Minibinder design against the prion-inhibition and propagation HeLo domain-containing protein from Penicillium

Target sequence: MNSPEDAQDLELCFNKAHKDFTATLKSLIHTLQREGFTMENCWGVCDQLDLLDSLLGDMDELGPEMVLGVPQQPIFRGLPRSYFLDYKFQFDCLCIQTGLDDVRGILAECFYDDCAELACIGLESLLARFQF

Starting binder sequence: SMSSEELKRALDNKVAARAAGKALKAAKKAQDLEAIKSLQKHVDKIKPEDSEELKEEVEKLKEEIERLLQ

Computed backbone of the complex, before any changes:
Amino acid sequence: MNSPEDAQDLELCFNKAHKDFTATLKSLIHTLQREGFTMENCWGVCDQLDLLDSLLGDMDELGPEMVLGVPQQPIFRGLPRSYFLDYKFQFDCLCIQTGLDDVRGILAECFYDDCAELACIGLESLLARFQF
Amino acid sequence: SMSSEELKRALDNKVAARAAGKALKAAKKAQDLEAIKSLQKHVDKIKPEDSEELKEEVEKLKEEIERLLQ
Repeated sequence: MNSPEDAQDLELCFNKAHKDFTATLKSLIHTLQREGFTMENCWGVCDQLDLLDSLLGDMDELGPEMVLGVPQQPIFRGLPRSYFLDYKFQFDCLCIQTGLDDVRGILAECFYDDCAELACIGLESLLARFQF
Repeated sequence: SMSSEELKRALDNKVAARAAGKALKAAKKAQDLEAIKSLQKHVDKIKPEDSEELKEEVEKLKEEIERLLQ
């Protein structure tokens, strides 16, 4: 078992990924609300979706690791350690991943304003779903 | 017309049902009965009032889960 500083570093990494995910998601929502989905912004929008996937993957990997590193700590981010070790955390991550895939599908099939509005609403529902 | 809030709820329910289908397939393959029990709780929370197609899909998931837990 590594030092207490290593366990603290894992939680800090999780918290950073969570903060970056939330900020990126809000920025993407703002972009789609203001600009829609256009030929000029499509690469940037795709880059933000890719970043969201990467950050979600980081949180999915780090969640169990951060709690296993501190066996005496019962609460993480306001949730019991069992949340991160049980199937519930995995299911919440899968729901978010599934929602991001749906947004990709919406945007890939249509480049019109209706598509951007629907995608934006989908992203807003993901932001509201965040339990962790 | 459908409000933004109603559309958010409809999309959230659709996402939850699709995620549950993926999770059930994985839990069946792994023969992970505890995961299937946990999944039952999540599926019971899905309220697909906006779509008959989604209602049918959710009912199929519930029936499959109950069969697996017998």

All structures and outcomes here are computed rather than measured, with each effect judged by comparing predicted interfaces.

1. The first design changes the binder's leucine 7 to phenylalanine, serine 38 to glutamate and isoleucine 65 to methionine. It comes out behind in the prediction, so the starting sequence remains the incumbent, the best design so far. Originally, Leu7 in helix 1 rests against target Leu118 and Ile121, Ser38 in helix 2 meets target Tyr87, and Ile65 in helix 3 has no consistent target contact. The variant cannot be placed confidently, and this design alone cannot show which mutation is responsible.

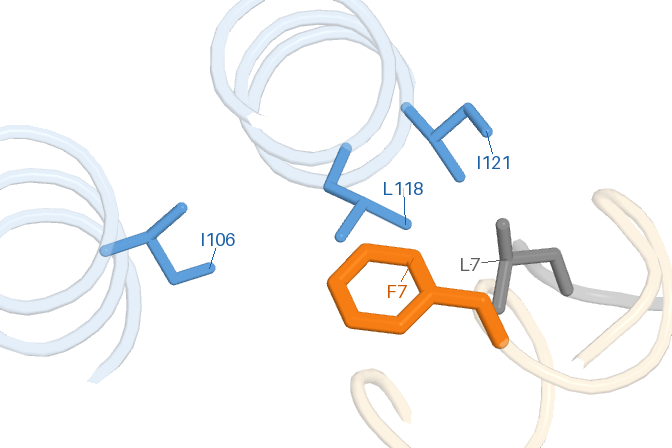
Leucine 7 to phenylalanine, with the old side chain in gray, the new one in orange, and target Ile106, Leu118 and Ile121 in blue. In every panel, a dashed line is a polar contact in that particular model; some don't hold up in repeat predictions, and the text doesn't count them.

2. Mutating arginine 18 to phenylalanine, in helix 1, is predicted to be harmful. The incumbent's Arg18 lies against target Thr98 and forms a salt bridge with target Asp102. The variant has no reliable binding pose, plausibly because an uncharged ring cannot replace that pairing of opposite charges.

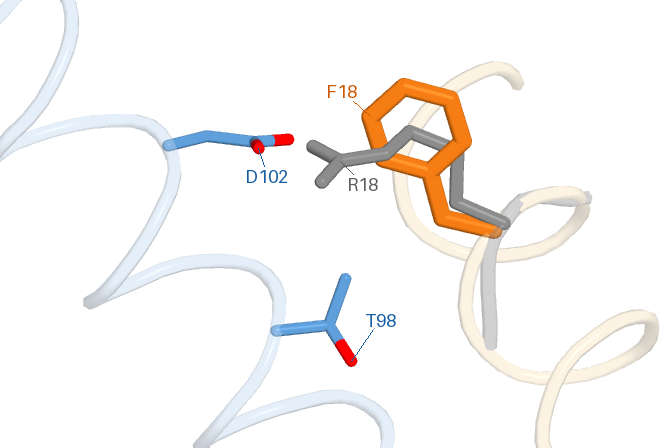
Arginine 18 to phenylalanine, overlaid on the earlier pose, with target Thr98 and Asp102.

3. Changing lysine 22 to asparagine gives a design that is inferior by the score. From helix 1, the binder's Lys22 leans on target Leu94 and hydrogen bonds to target Thr98. Asparagine can also form hydrogen bonds, but it may be too short to do both jobs, and the binder's placement becomes uncertain.

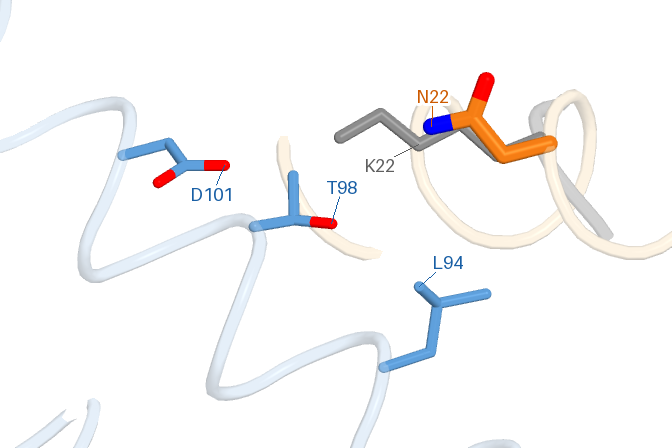
Lysine 22 to asparagine, with target Leu94, Thr98 and Asp101.

4. This design combines leucine 7 to methionine, leucine 11 to glutamine and alanine 20 to leucine, all in helix 1. The prediction puts it behind the incumbent. Both original leucines touch target Leu118 and Ile121, while the binder's Ala20 sits against target Phe91. No dependable pose emerges. A polar glutamine on a hydrophobic patch could be at fault, as could extra bulk at position 20, but the effects are not separated here.

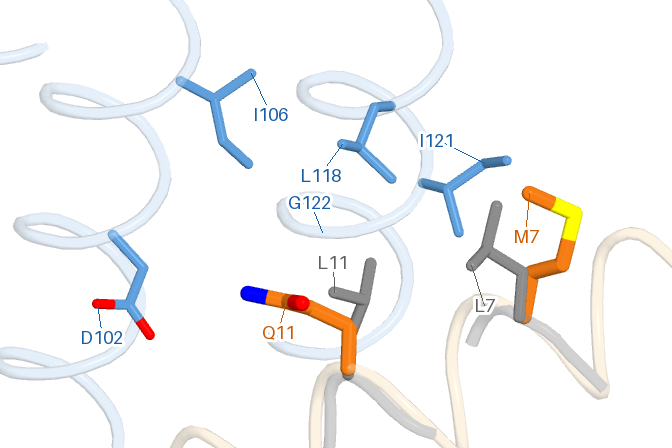
Leucine 11 to glutamine and leucine 7 to methionine, overlaid on the earlier pose, with target Asp102, Ile106, Leu118, Ile121 and Gly122.

5. On its own, leucine 7 to phenylalanine is predicted to be harmful. The leucine's fit against target Leu118 and Ile121 gives way to an uncertain pose, so this mutation is a setback even without its companions from design 1. Both side chains are hydrophobic, which suggests that size or shape matters at this spot.

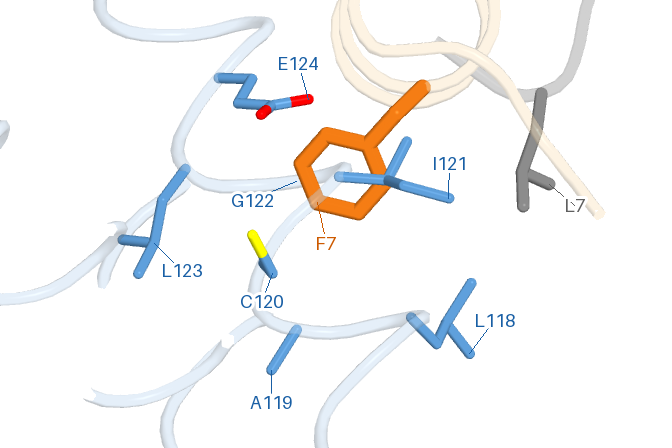
Leucine 7 to phenylalanine, overlaid on the earlier pose, with the target stretch from Leu118 to Glu124.

6. Replacing the same residue another way, leucine 7 to aspartate, also comes out behind in the prediction. The binder again lacks a settled position. Aspartate would bring a short, charged group to the nonpolar side chains of target Leu118 and Ile121, and the cost of shedding its water there is a likely problem.

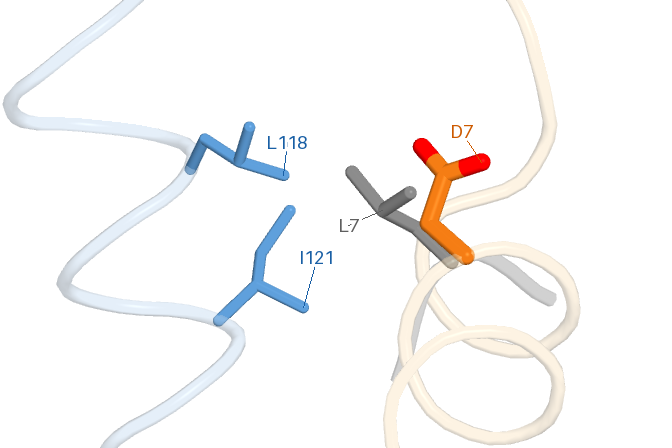
Leucine 7 to aspartate, with target Leu118 and Ile121.

7. Arginine 18 to aspartate, alanine 20 to lysine and alanine 23 to glycine are made together in helix 1. The result is inferior by the score. In the incumbent, Arg18 pairs with target Asp102 and both alanines touch target Phe91, whereas the variant cannot be positioned with confidence. Charge repulsion, crowding by lysine and glycine's tendency to loosen helices are all possible causes, and none is isolated.

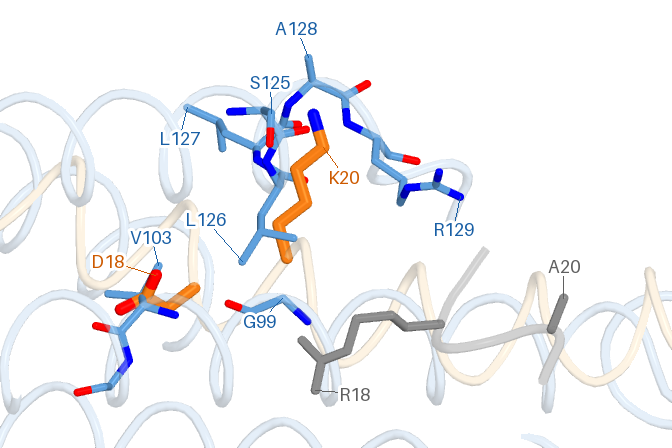
Arginine 18 to aspartate and alanine 20 to lysine, overlaid on the earlier pose, with target residues including Gly99, Val103, Leu126 and Arg129.

8. Taken alone, alanine 20 to leucine falls behind in the prediction. The methyl group of the binder's Ala20 already reaches target Phe91, and with leucine there is no trustworthy pose. Leucine often suits an aromatic neighbor, so the result suggests a shortage of room beside this ring.

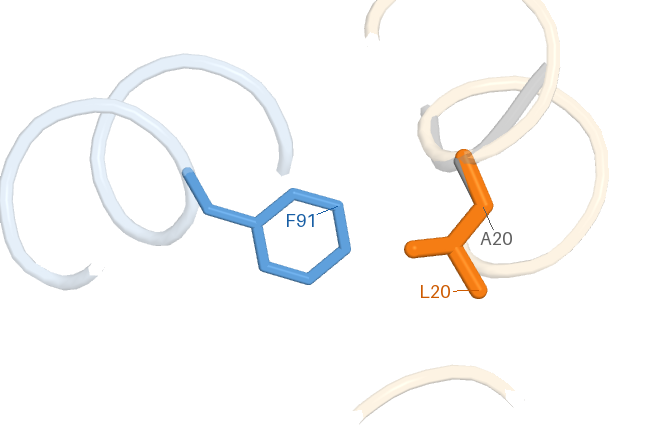
Alanine 20 to leucine, overlaid on the earlier pose, with target Phe91.

9. Mutating alanine 16 to glutamine, in helix 1, comes out far ahead in the prediction, and this design becomes the incumbent. The alanine only grazes target Phe91, Cys95 and Arg129, whereas the glutamine lies against Arg129 and hydrogen bonds to it. A longer polar side chain appears to fill an underused space. Elsewhere, binder Lys8 gains contact with target Ser125 and binder Asp32 gains a hydrogen bond to target Tyr87, while binder Ala19 loses touch with target Phe91. Some of the benefit may therefore come from a small shift in how the binder sits.

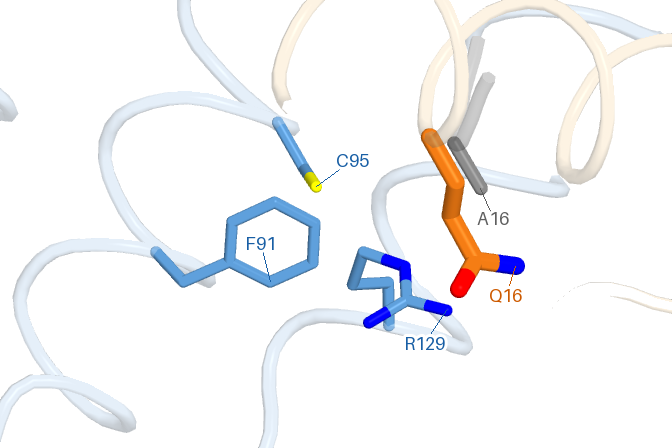
Alanine 16 to glutamine, with target Phe91, Cys95 and Arg129.

10. Changing alanine 19 to lysine is predicted to be very harmful. The incumbent's Ala19, in helix 1, is tucked against target Leu94 and Cys95. The variant finds no convincing pose, probably because a long, charged side chain cannot be accommodated where the two helices approach so closely.

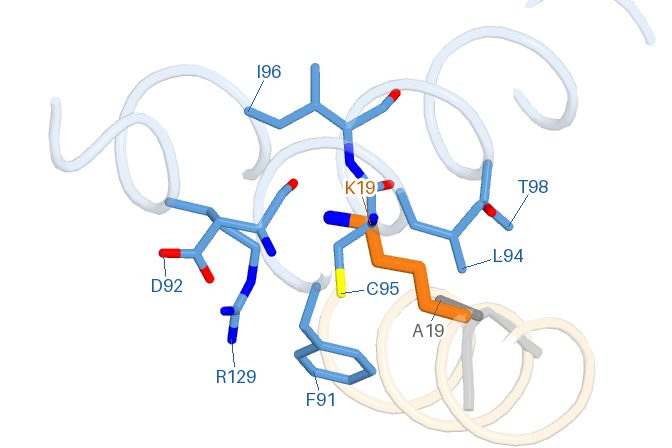
Alanine 19 to lysine, overlaid on the earlier pose, with target residues including Phe91, Leu94, Cys95 and Thr98.

11. With leucine 39 to alanine, the design is far inferior by the score. The binder's Leu39 reaches from helix 2 to target Phe91, and trimming it leaves the complex poorly defined. Alanine presumably falls short of the ring, and it may also weaken the packing between the binder's own helices.

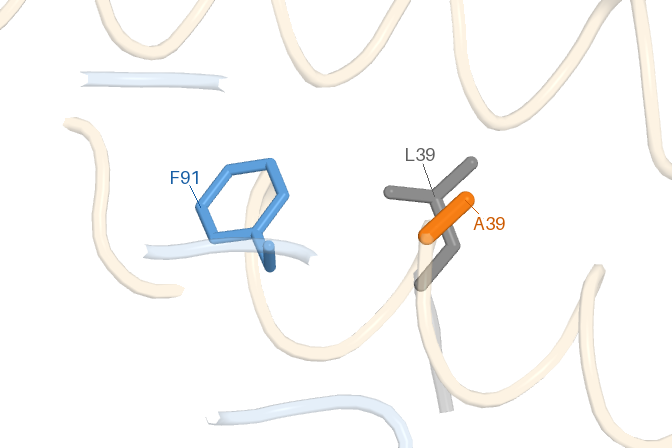
Leucine 39 to alanine, overlaid on the earlier pose, with target Phe91.

12. The mutation of leucine 11 to phenylalanine is predicted to be helpful, and it joins Gln16 in a new incumbent. At this stage the leucine contacts only target Ile121. The ring instead settles among target Gly99, Asp102, Val103, Gly122 and Leu126, where the glycines, lacking side chains, probably leave a hollow that it can fill. Binder Ala19 also regains contact with target Phe91. The hydrogen bond from binder Gln16 to target Arg129 disappears, so the design advances without it.

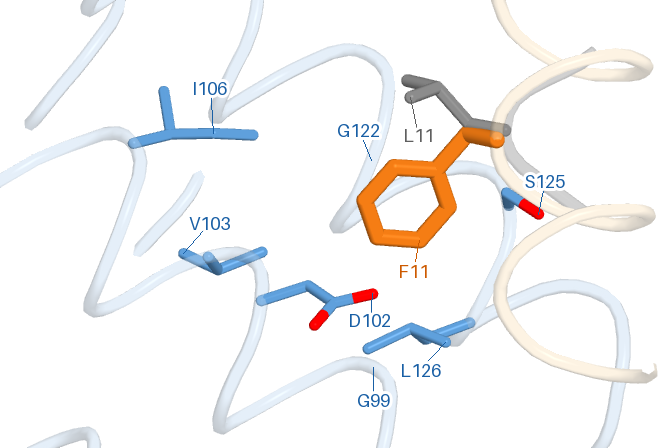
Leucine 11 to phenylalanine, with target residues including Gly99, Asp102, Val103, Gly122 and Leu126.

13. Valine 15 to lysine lands far behind in the prediction. One helical turn from position 11, the binder's Val15 fits against target Cys95 and Gly99. With lysine the docking becomes unreliable, as might be expected if a long, charged side chain is forced into a snug, mostly nonpolar site.

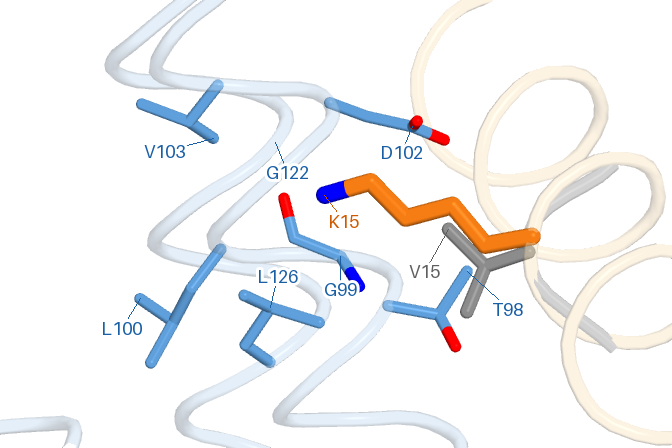
Valine 15 to lysine, overlaid on the earlier pose, with target residues including Thr98, Gly99, Asp102 and Leu126.

14. Mutating serine 4 to lysine is predicted to be harmless but brings no gain, and it is not kept. Near the start of helix 1, the serine just brushes target Ile121. The lysine lies against that residue and adds a salt bridge to target Glu124. These contacts may count for little because water competes for charges at the edge of an interface.

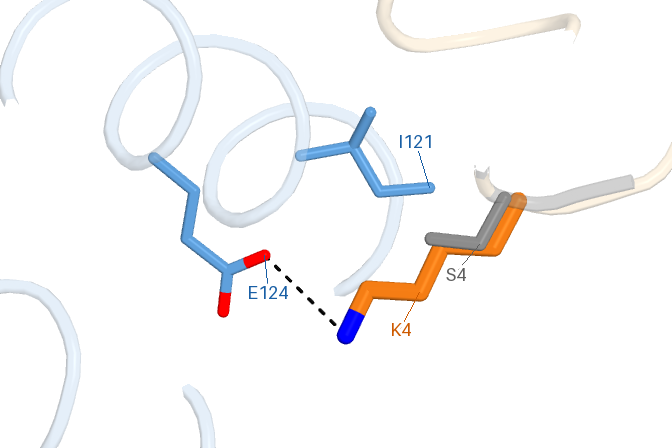
Serine 4 to lysine, with target Ile121 and Glu124.

15. Lysine 14 to arginine comes out about level in the prediction, and the incumbent stays. The binder's Lys14, in helix 1, has no lasting contact with the target, and arginine only skims target Asp102. Keeping the same charge at such a peripheral position seems to change little.

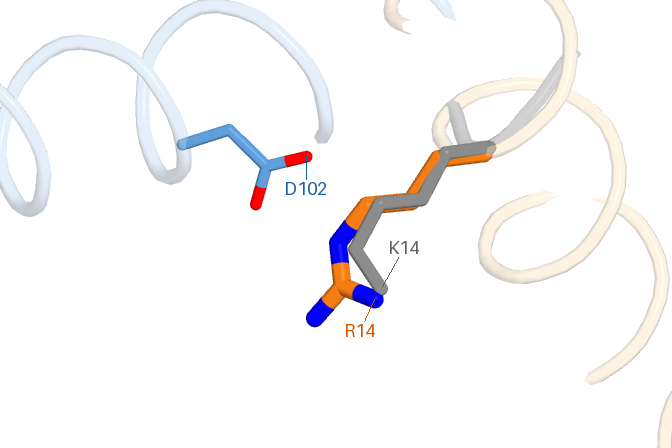
Lysine 14 to arginine, with target Asp102.

16. This design combines serine 4 to tyrosine, histidine 42 to phenylalanine and glutamate 53 to aspartate. It is superior by the score, and all three mutations pass into the incumbent. Where the serine hardly reached target Ile121, the tyrosine rests on it and hydrogen bonds to target Glu124, although binder Lys8 loses its salt bridge to that glutamate. In helix 2, binder Phe42 keeps the histidine's contacts with target Lys88 and Phe91 and adds target Tyr87. Position 53, in helix 3, has no regular target contact before or after. Either new ring could plausibly help, but no single mutation can be credited.

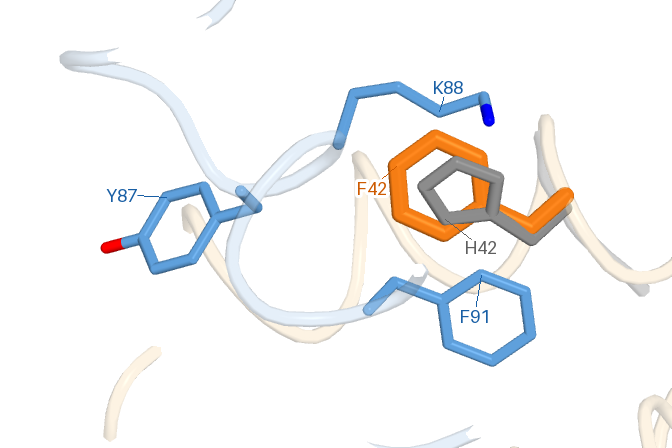
Histidine 42 to phenylalanine, with target Tyr87, Lys88 and Phe91.

17. Changing alanine 20 to phenylalanine puts the design far behind in the prediction. The new ring touches target Phe91, as the alanine did, and binder Val15 gains contact with target Thr98. In helix 2, however, binder Leu39 parts from target Phe91 and binder Glu34 from target Tyr87. The added bulk seems to displace helix 2, in keeping with the lack of room inferred for leucine in design 8.

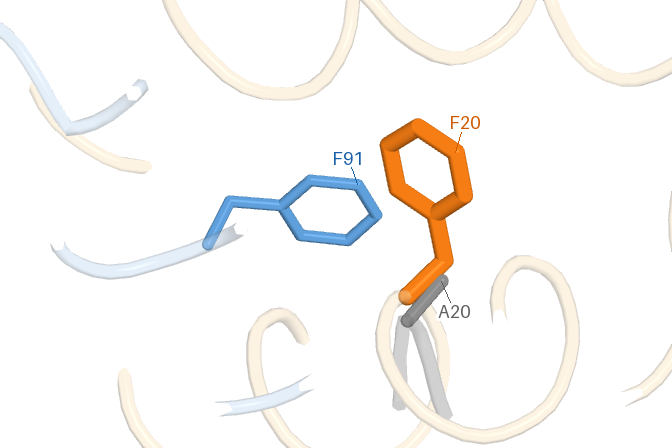
Alanine 20 to phenylalanine, with target Phe91.

18. Alanine 19 to glutamate is far inferior by the score. The incumbent's Ala19 nestles among target Phe91, Leu94 and Cys95, and the variant has no well-defined pose. Since lysine also fares badly here, the likely trouble is bulk or the burial of a charge of either sign.

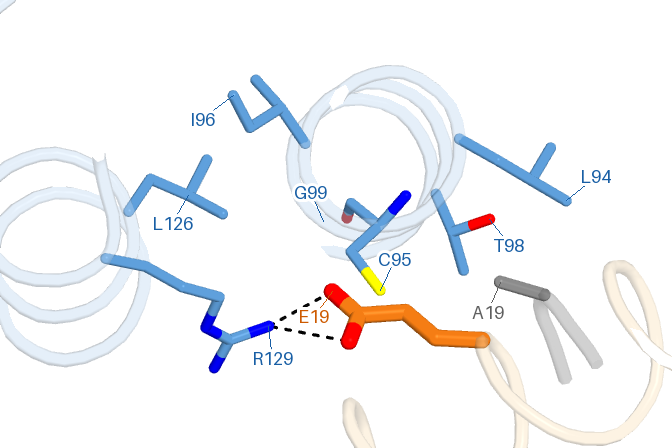
Alanine 19 to glutamate, with target residues including Leu94, Cys95, Thr98 and Arg129.

19. Mutating glutamate 34 to arginine, in helix 2, roughly ties with the incumbent by the score and is not carried forward. Both side chains lie against target Tyr87, and arginine adds a salt bridge to target Asp86. As in design 14, an extra charge pair brings no clear benefit, perhaps because it is exposed to water.

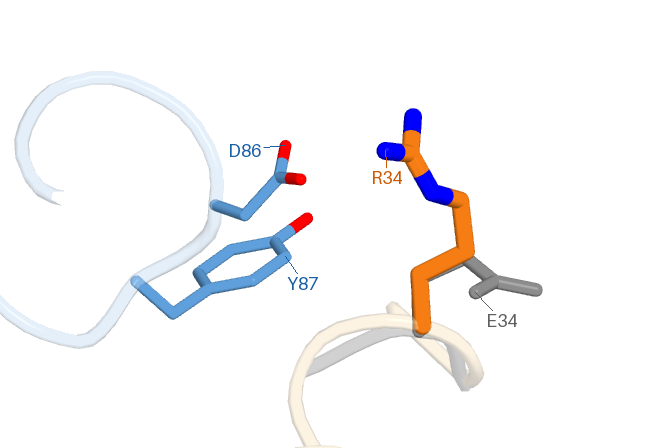
Glutamate 34 to arginine, with target Asp86 and Tyr87.

The best overall is design 16, which comes out far ahead of the starting binder in the prediction. It carries serine 4 to tyrosine, leucine 11 to phenylalanine, alanine 16 to glutamine, histidine 42 to phenylalanine and glutamate 53 to aspartate.

Final binder sequence: SMSYEELKRAFDNKVQARAAGKALKAAKKAQDLEAIKSLQKFVDKIKPEDSEDLKEEVEKLKEEIERLLQ

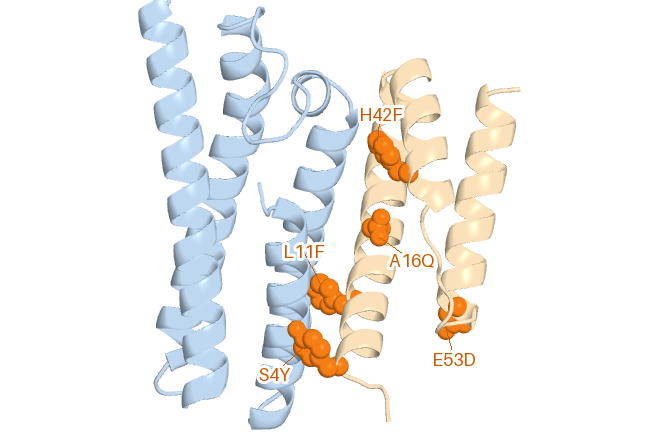
The whole final complex, with the target in pale blue, the binder in pale orange and the side chains that differ from the start as orange spheres.

Against this target, the predictions favor a binder whose first helix matches side-chain size to the space available. They prefer phenylalanine at binder position 11, which in the final model sits among target Gly99, Asp102, Val103, Ile106, Gly122 and Leu126, and glutamine at position 16, against target Arg129. Along the same helix they favor keeping Leu7 on target Leu118 and Ile121, a compact Val15 on target Cys95 and Gly99, and small alanines at positions 19 and 20 beside target Phe91. Long basic side chains suit binder positions 18 and 22, where they reach target Asp102 and Thr98. Binder Asp12 also pairs with target Arg129, though it is never varied.

Helix 2 completes the modelled interface around target Tyr87 and Phe91, and here the predictions favor retaining the hydrophobic reach of binder Leu39. Aromatic residues at binder positions 42 and 4 belong to a favorable combination, with their separate contributions unknown.

The predictions argue against charged residues at binder positions 7, 15 and 19, phenylalanine at 7 or 18, extra bulk at 20, and shortening the side chain at 22 or 39. Additional salt bridges from positions 4 and 34 are tolerated, but offer no predicted gain in binding.